# Binding a mixed surface on a heptose phosphatase

How does a small helical protein hold on to a surface where greasy side chains lie among charges of both signs? It has to cover the nonpolar patches while leaving each charge with either a partner or access to water. That is the problem at this site on D,D-heptose 1,7-bisphosphate phosphatase from Bacteroidota, and the binder is a 76-residue miniprotein. None of these binders was made or assayed, so all structures and binding effects are predictions.

Target sequence: MNKAVFFDRDGVINHDPGDYTYLLEEFTINDGIIPSLKKLYDNGFQLFIITNQGGIGKGIYTQQHVEAIHKYLIEKLRESDIELTEIYYCPHHSDVEKCLCRKPGSLLIEKAIARFNIDPKKSFMIGDKSRDVEASENAGIKGIRVELNSNIENIVDQIISDKWQ

Starting binder: DLLERDYERILKALKAKRDELSPEVRALVAEMERRFEAYLASRSFEDKKATFLAEDRLERRLKAEDPELRYEIFFR

Computed backbone of the complex, before any changes:
């Protein structure tokens, strides 16, 4: 079974200014993310993003906006020899509709575990909100809460050295 | 069971859109349905995994053929 790290997108992978990020020119990868993902990838972790994109459900932006950003991110990481395994997103907003996939629900993480033969006990979720920790722990994966837009290199170093508690 | 509820939703959407699906996609739907029925009977991890792999194959093929229909089925 494979080891993985799951990431929230906004506020972890990319800068979250406190508003919706859906335009390419406003999408900025946070400091320390590329070296963090490279270290994890080189140490045999599969890399996933699990993101709530409720702006689609609210009509603020479209699936095409989200998929364009994800294509850019995939290509940018490939420039550093990093391959994301998969990006999962939920387009729903709780103010508009009920769904099975929005965090803190664990559905998207459970799909990744089954599809990619992930060992939950060797895997981690990194997110800046309590719903990220809740979603991962409901799937049997250790959740790590970080500060919004922080550099996560120290946490990644702890994961790789098997010192995260 | 979130997986069970999600697959029931997806299969219902696929049946409602049958006439918009290519023969190749319809074959993948039939395979996913067989795997899901096997999972409902066994509740085994192996049948759960087989169902997810069948879903993934279907979604990838449908995305290549008709990305808007893929969105309507898997995300609505």
């Amino acid at each position: 079974m494979n080891k993985a790290v799951f990431f929230d997108r906004d506020g972890v992978i990319n800068h979250d200014p406190g508003d919706y990020t859906y335009l390419l020119e406003e999408f900025t990868i946070n400091d320390g993310i590329i070296p963090s993902l490279k270290k994890l990838y080189d140490n045999g972790f599969q890399l996933f993003i699990i993101t709530n994109q409720g702006g689609i459900g609210k009509g603020i932006y479209t699936q095409q906006h989200v998929e364009a950003i994800h294509k850019y991110l995939i290509e940018k990481l490939r420039e550093s020899d990093i391959e994301l395994t998969e990006i999962y997103y939920c387009p729903h907003h709780s103010d508009v509709e009920k769904c099975l996939c929005r965090k803190p629900g664990s559905l998207l993480i459970e799909k990744a575990i089954a599809r990619f033969n992930i060992d939950p006990k060797k895997s981690f979720m990194i997110g800046d909100k309590s719903r990220d920790v809740e979603a991962s722990e409901n799937a049997g994966i250790k959740g790590i809460r970080v500060e919004l837009n922080s550099n996560i290199e120290n946490i990644v170093d702890q994961i790789i050295s098997d010192k995260w508690q | 069971d979130l997986l069970e509820r999600d697959y029931e939703r997806i299969l219902k959407a696929l049946k409602a859109k049958r006439d918009e699906l290519s023969p190749e996609v319809r074959a993948l739907v039939a395979e996913m349905e067989r795997r899901f029925e096997a999972y409902l009977a066994s509740r085994s991890f192996e049948d759960k995994k087989a169902t997810f792999l069948a879903e993934d194959r279907l979604e990838r093929r449908l995305k290549a053929e008709d990305p808007e229909l893929r969105y309507e089925i898997f995300f609505r």

Every swap is in the binder. Each mutant is built on, and compared with, the baseline: the best design so far.

## Binder helices 3 and 4

Leu53Phe enlarges a helix 3 residue that only grazes target Arg115. Predicted binding is weaker, and the baseline stands. The mutant has no reliable placement on the target, so its contacts offer no explanation.

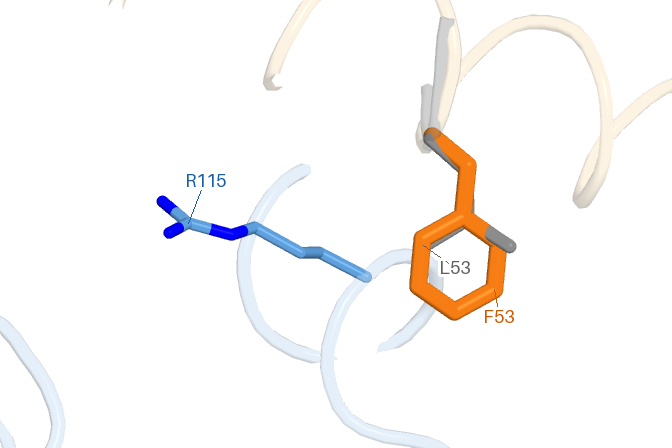
Leu53Phe near target Arg115, overlaid on the baseline pose, with the old side chain gray, the new one orange and target residues blue. Only one of the repeated predictions is pictured each time, with dashes for its possible hydrogen bonds; the description keeps to bonds found in a majority of the models.

Arg70Lys+Phe75Asn changes helix 4, where Arg70 forms a salt bridge with target Glu67, and Phe75 rests on target Tyr89 and Pro91 and makes a backbone hydrogen bond to target His92. The modelled interaction gets much stronger, and this becomes the baseline. Lys70 has no lasting partner, and Asn75 only brushes Phe75's former contacts. Elsewhere, binder Glu55 pairs with target Arg115, binder Arg60 no longer crowds that positive charge, and binder Leu3 and Lys49 reach target Glu110 and Asn117, respectively. Better seating may explain the gain, but neither swap can be credited alone.

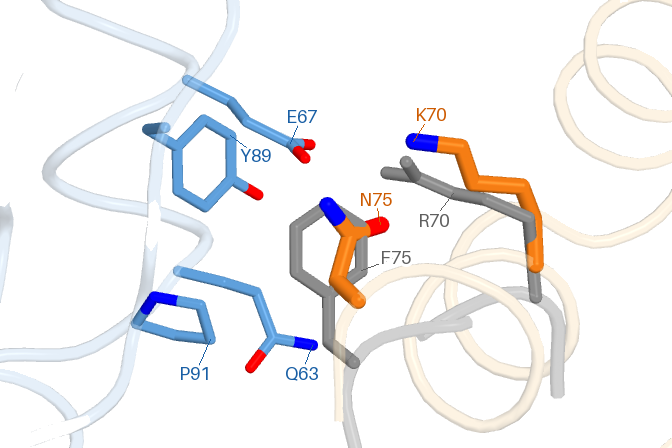
Arg70Lys+Phe75Asn with target Gln63, Glu67, Tyr89 and Pro91.

Phe45Val shrinks a helix 3 residue that lightly touches target Asn117. The mutant outperforms in silico and is carried forward. Val45 makes no steady target contact, but binder Lys48 pairs with target Glu110, and binder Lys49 and Phe52 meet target Ala114 and Leu107, respectively. Binder Leu3 leaves target Glu110. Removing a peripheral ring may let the helix settle more comfortably.

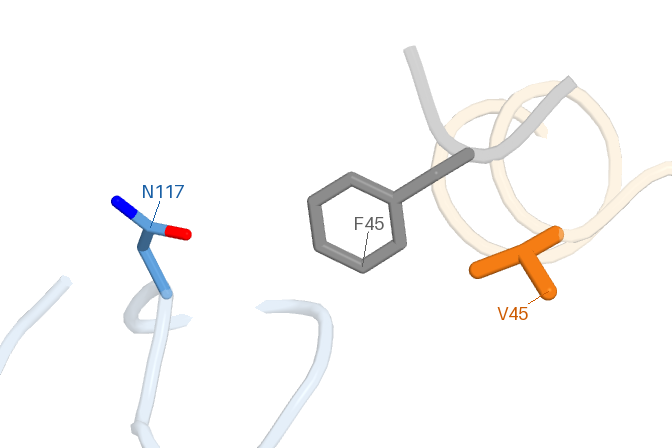
Phe45Val beside target Asn117.

Arg60Tyr replaces a helix 3 arginine that now forms a salt bridge with target Glu86. This mutant is predicted to bind far worse and is dropped. Tyr60 finds no stable partner, and the binder's Lys48 salt bridge disappears too. A neutral ring cannot complement the carboxylate's charge, which probably accounts for part of the loss.

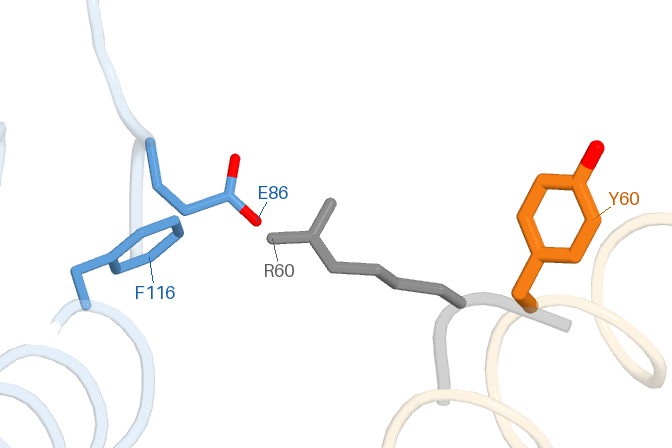
Arg60Tyr with target Glu86 and Phe116.

## The target helix around Leu107 and Lys111

In binder helix 1, Asp6Gly removes a side chain that lies against target Leu107 and pairs with target Lys111. The swap is predicted to diminish binding sharply, so it is not kept. The binder shifts: Gly6 just reaches target Leu100, Leu2 and Arg5 lose their contacts, and Glu59 takes over the bridge to target Lys111. Aspartate seems to hold helix 1 in register, and glycine's flexibility may also loosen the helix itself.

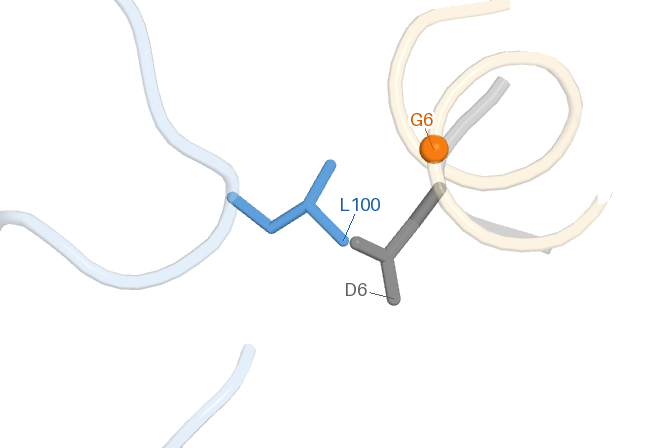
Asp6Gly near target Leu100, with the earlier binder overlaid on the new pose.

Leu2Met alters another helix 1 residue that nestles against target Leu107. Predicted binding is much weaker, leaving the baseline in place. No dependable pose emerges. Methionine is also hydrophobic, so leucine's compact, branched shape may be what matters.

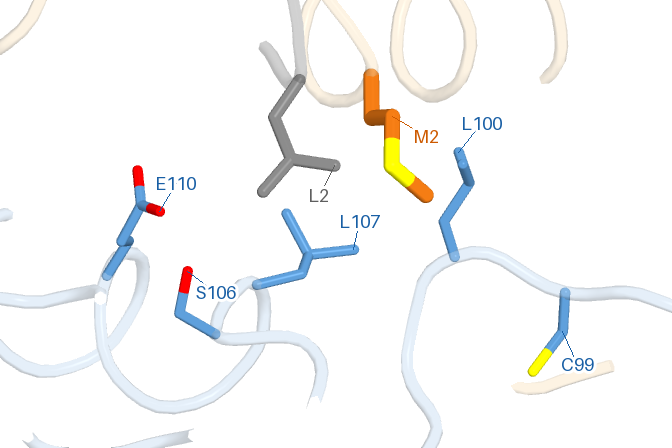
Leu2Met overlaid on the baseline pose, with target Leu100, Leu107 and Glu110.

Phe52Met replaces the helix 3 ring spanning target Leu107, Lys111 and Ala114. The mutant underperforms in silico and is set aside. Met52 still reaches target Lys111 and Ala114, while binder Leu3 picks up target Leu107; binder Lys48 and Lys49 lose their contacts with target Glu110 and Ala114. A broad, rigid ring probably covers this patch better than a flexible chain.

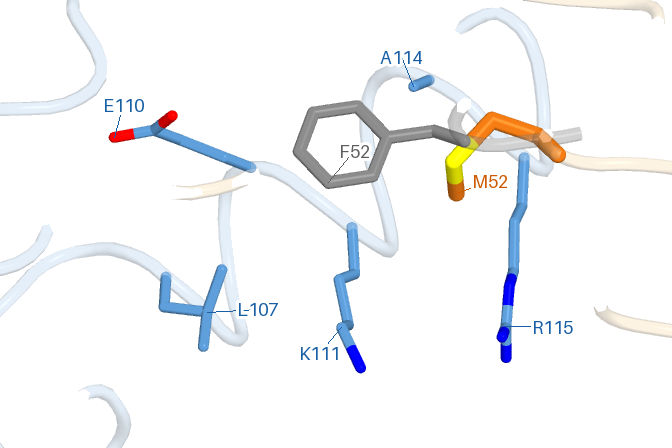
Phe52Met with target Leu107, Lys111 and Ala114.

Arg9Tyr+Arg60Ala removes the helix 1 charge sitting near the like charge of target Lys111, along with the partner of target Glu86. The modelled interaction gets far weaker, and neither swap is retained. The pose is too uncertain to interpret. Losing Arg60 is a plausible cause, given Arg60Tyr, but the effect of Tyr9 cannot be separated out.

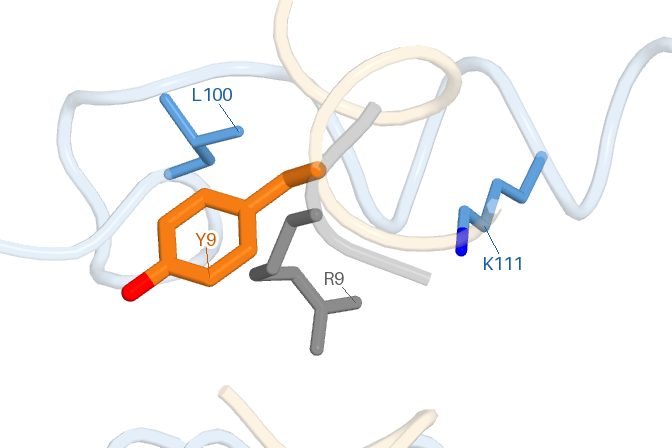
Arg9Tyr, from the double mutant, near target Leu100 and Lys111.

Leu2Tyr puts an aromatic side chain in place of the leucine touching target Leu107. It is predicted to bind much worse, and Leu2 stays. The binder's position is unresolved; as with methionine, a longer side chain may fit poorly here.

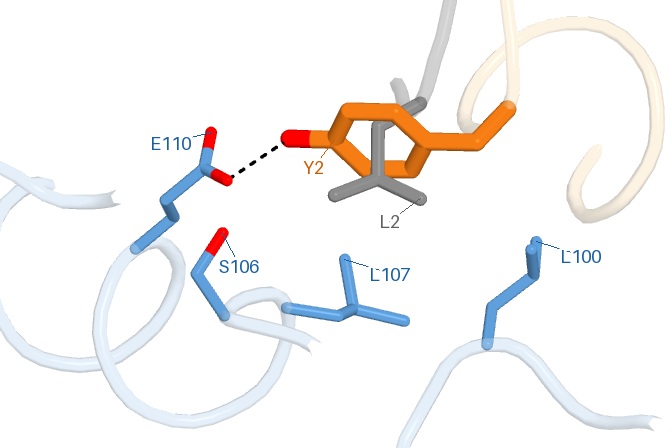
Leu2Tyr with target Leu100, Ser106, Leu107 and Glu110.

## Around target Arg115, Pro91 and Leu107

Glu59Tyr replaces a helix 3 carboxylate paired with target Arg115. This mutant underperforms badly in silico and is discarded. Tyr59 has no persistent contact. In binder helix 4, Asn75 reaches target Cys101, but Glu68 loses target Gln63 and Tyr71 loses target Pro91. The missing charge pair may therefore affect how the whole binder sits.

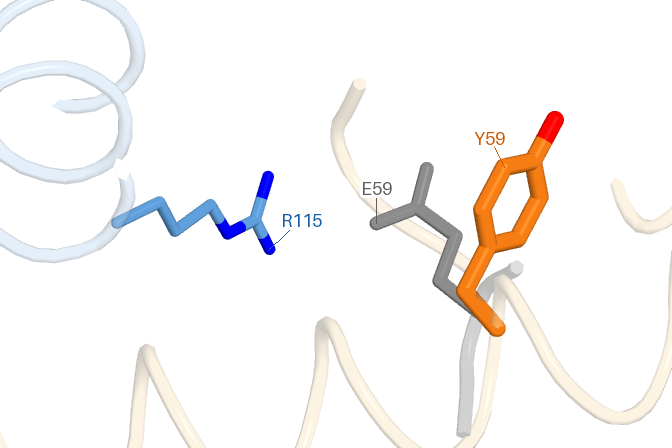
Glu59Tyr beside target Arg115.

Tyr71Leu shrinks the helix 4 ring that lies across target Gln63, Tyr89 and Pro91. Predicted binding is far weaker, so the baseline holds. The mutant cannot be placed with confidence. Aromatic faces often stack well on proline, and leucine probably covers too little of this surface.

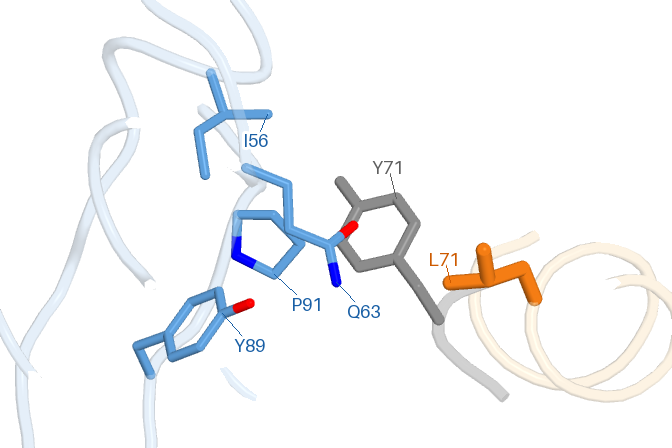
Tyr71Leu with target Ile56, Gln63, Tyr89 and Pro91.

Leu2Phe brings a ring without a hydroxyl to the contact with target Leu107. The modelled interaction gets much weaker, and the swap is rejected. No trustworthy pose results, but the outcome suggests that tyrosine's hydroxyl was not the sole problem at this position.

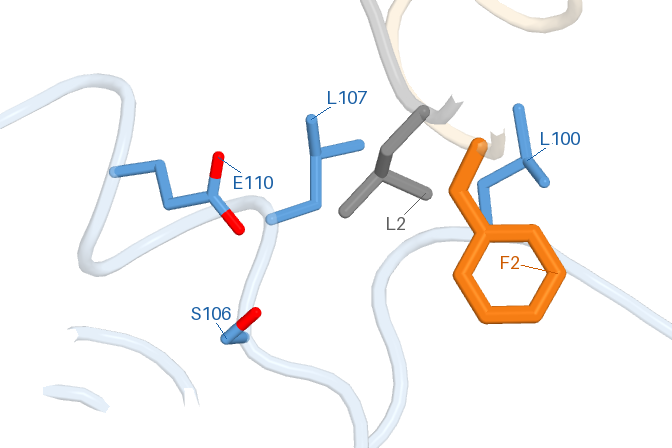
Leu2Phe overlaid on the baseline pose, with target Leu100, Leu107 and Glu110.

Glu59Ala trims the partner of target Arg115 to a methyl group. It is predicted to diminish binding greatly, and Glu59 remains. Ala59 makes no lasting contact. Binder Asn75 gains a hydrogen bond to target His92, but binder Asp6 leaves target Leu107, and binder Arg76 approaches the like charge of target Lys111. Since large and small neutral replacements both do poorly, the negative charge is probably what counts.

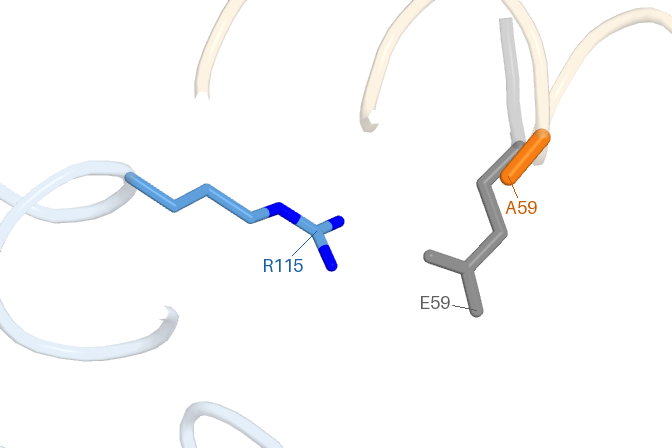
Glu59Ala beside target Arg115.

## Binder helix 1 and the Glu68 contact

Ile10Val takes one carbon off a helix 1 residue that skims target Lys111. The swap is predicted to boost binding, and the mutant becomes the baseline. Val10 has no steady target contact. Binder Leu3 now lies against target Lys111, and binder Phe52 and Glu55 against target Arg115. The binder's Lys48 bridge goes, as do its Lys49 contact with target Ala114 and its Phe52 contact with target Leu107. The benefit looks indirect, and these trades do not clearly explain it.

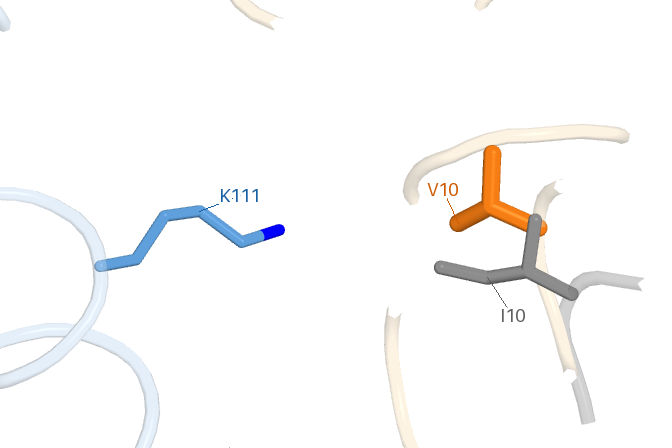
Ile10Val near target Lys111.

Leu3Arg puts a positive charge on a helix 1 residue resting against target Glu110 and Lys111. The mutant is predicted to bind far worse and is not adopted. Its pose is unreliable. Although arginine could pair with the glutamate, it may be repelled by the lysine and cover the nonpolar stems of both less well.

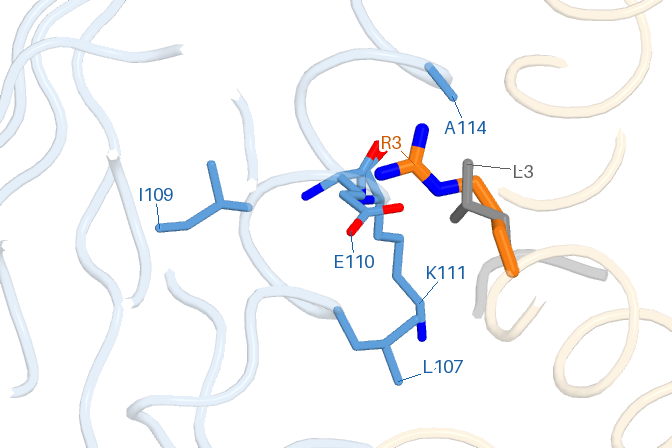
Leu3Arg overlaid on the baseline pose, with target Leu107, Glu110 and Lys111.

Leu2Phe+Glu68Phe changes both the contact with target Leu107 and the helix 4 residue that hydrogen-bonds to target Gln64. Predicted binding is much weaker, and the baseline is unchanged. Phe2 still touches target Leu107, while Phe68 finds no regular partner. Binder Glu55 gains a bridge to target Lys111, but binder Leu3, Lys49 and Phe52 lose contacts. Leu2Phe alone did poorly on the previous baseline, so Glu68's own contribution remains uncertain.

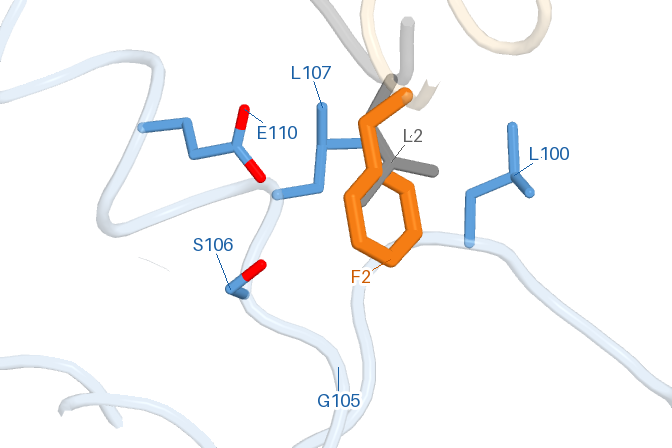
Leu2Phe, from the double mutant, with target Leu100, Leu107 and Glu110.

## The interface as a whole

The best design carries Ile10Val+Phe45Val+Arg70Lys+Phe75Asn. It is predicted to bind far better than the starting binder, with a confidently modelled interface.

Final binder: DLLERDYERVLKALKAKRDELSPEVRALVAEMERRFEAYLASRSVEDKKATFLAEDRLERRLKAEDPELKYEIFNR

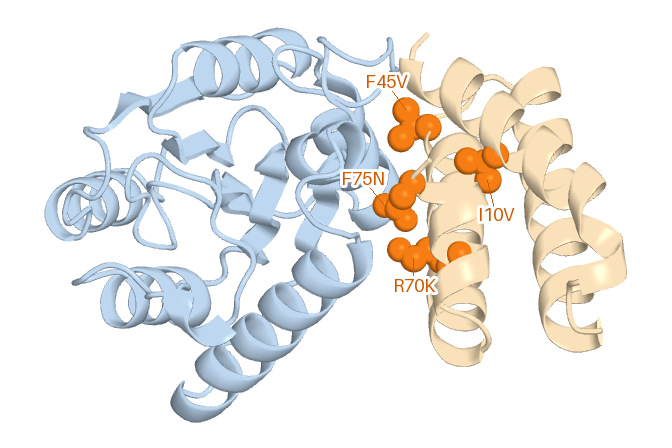
The final complex, with the target pale blue, the binder pale orange and side chains that differ from the start as orange spheres.

On binder helix 1, the predictions favor leucine at position 2 against target Leu107, leucine at 3 along target Glu110 and Lys111, and aspartate at 6 to pair with that lysine. On helix 3, they favor phenylalanine at 52 over target Ala114 and Arg115, glutamate at 59 for target Arg115, and arginine at 60 for target Glu86. Binder Glu55 and Asp56 also pair with target Arg115, though neither was varied. On helix 4, they favor tyrosine's broad ring at 71, covering target Gln63, Tyr89 and Pro91.

At the margins, the predictions prefer the smaller valine at binder positions 10 and 45, and lysine at 70 together with asparagine at 75. They argue against neutralizing binder positions 6, 59 or 60, lengthening Leu2, charging Leu3, enlarging Leu53, or giving up the rings at 52 and 71.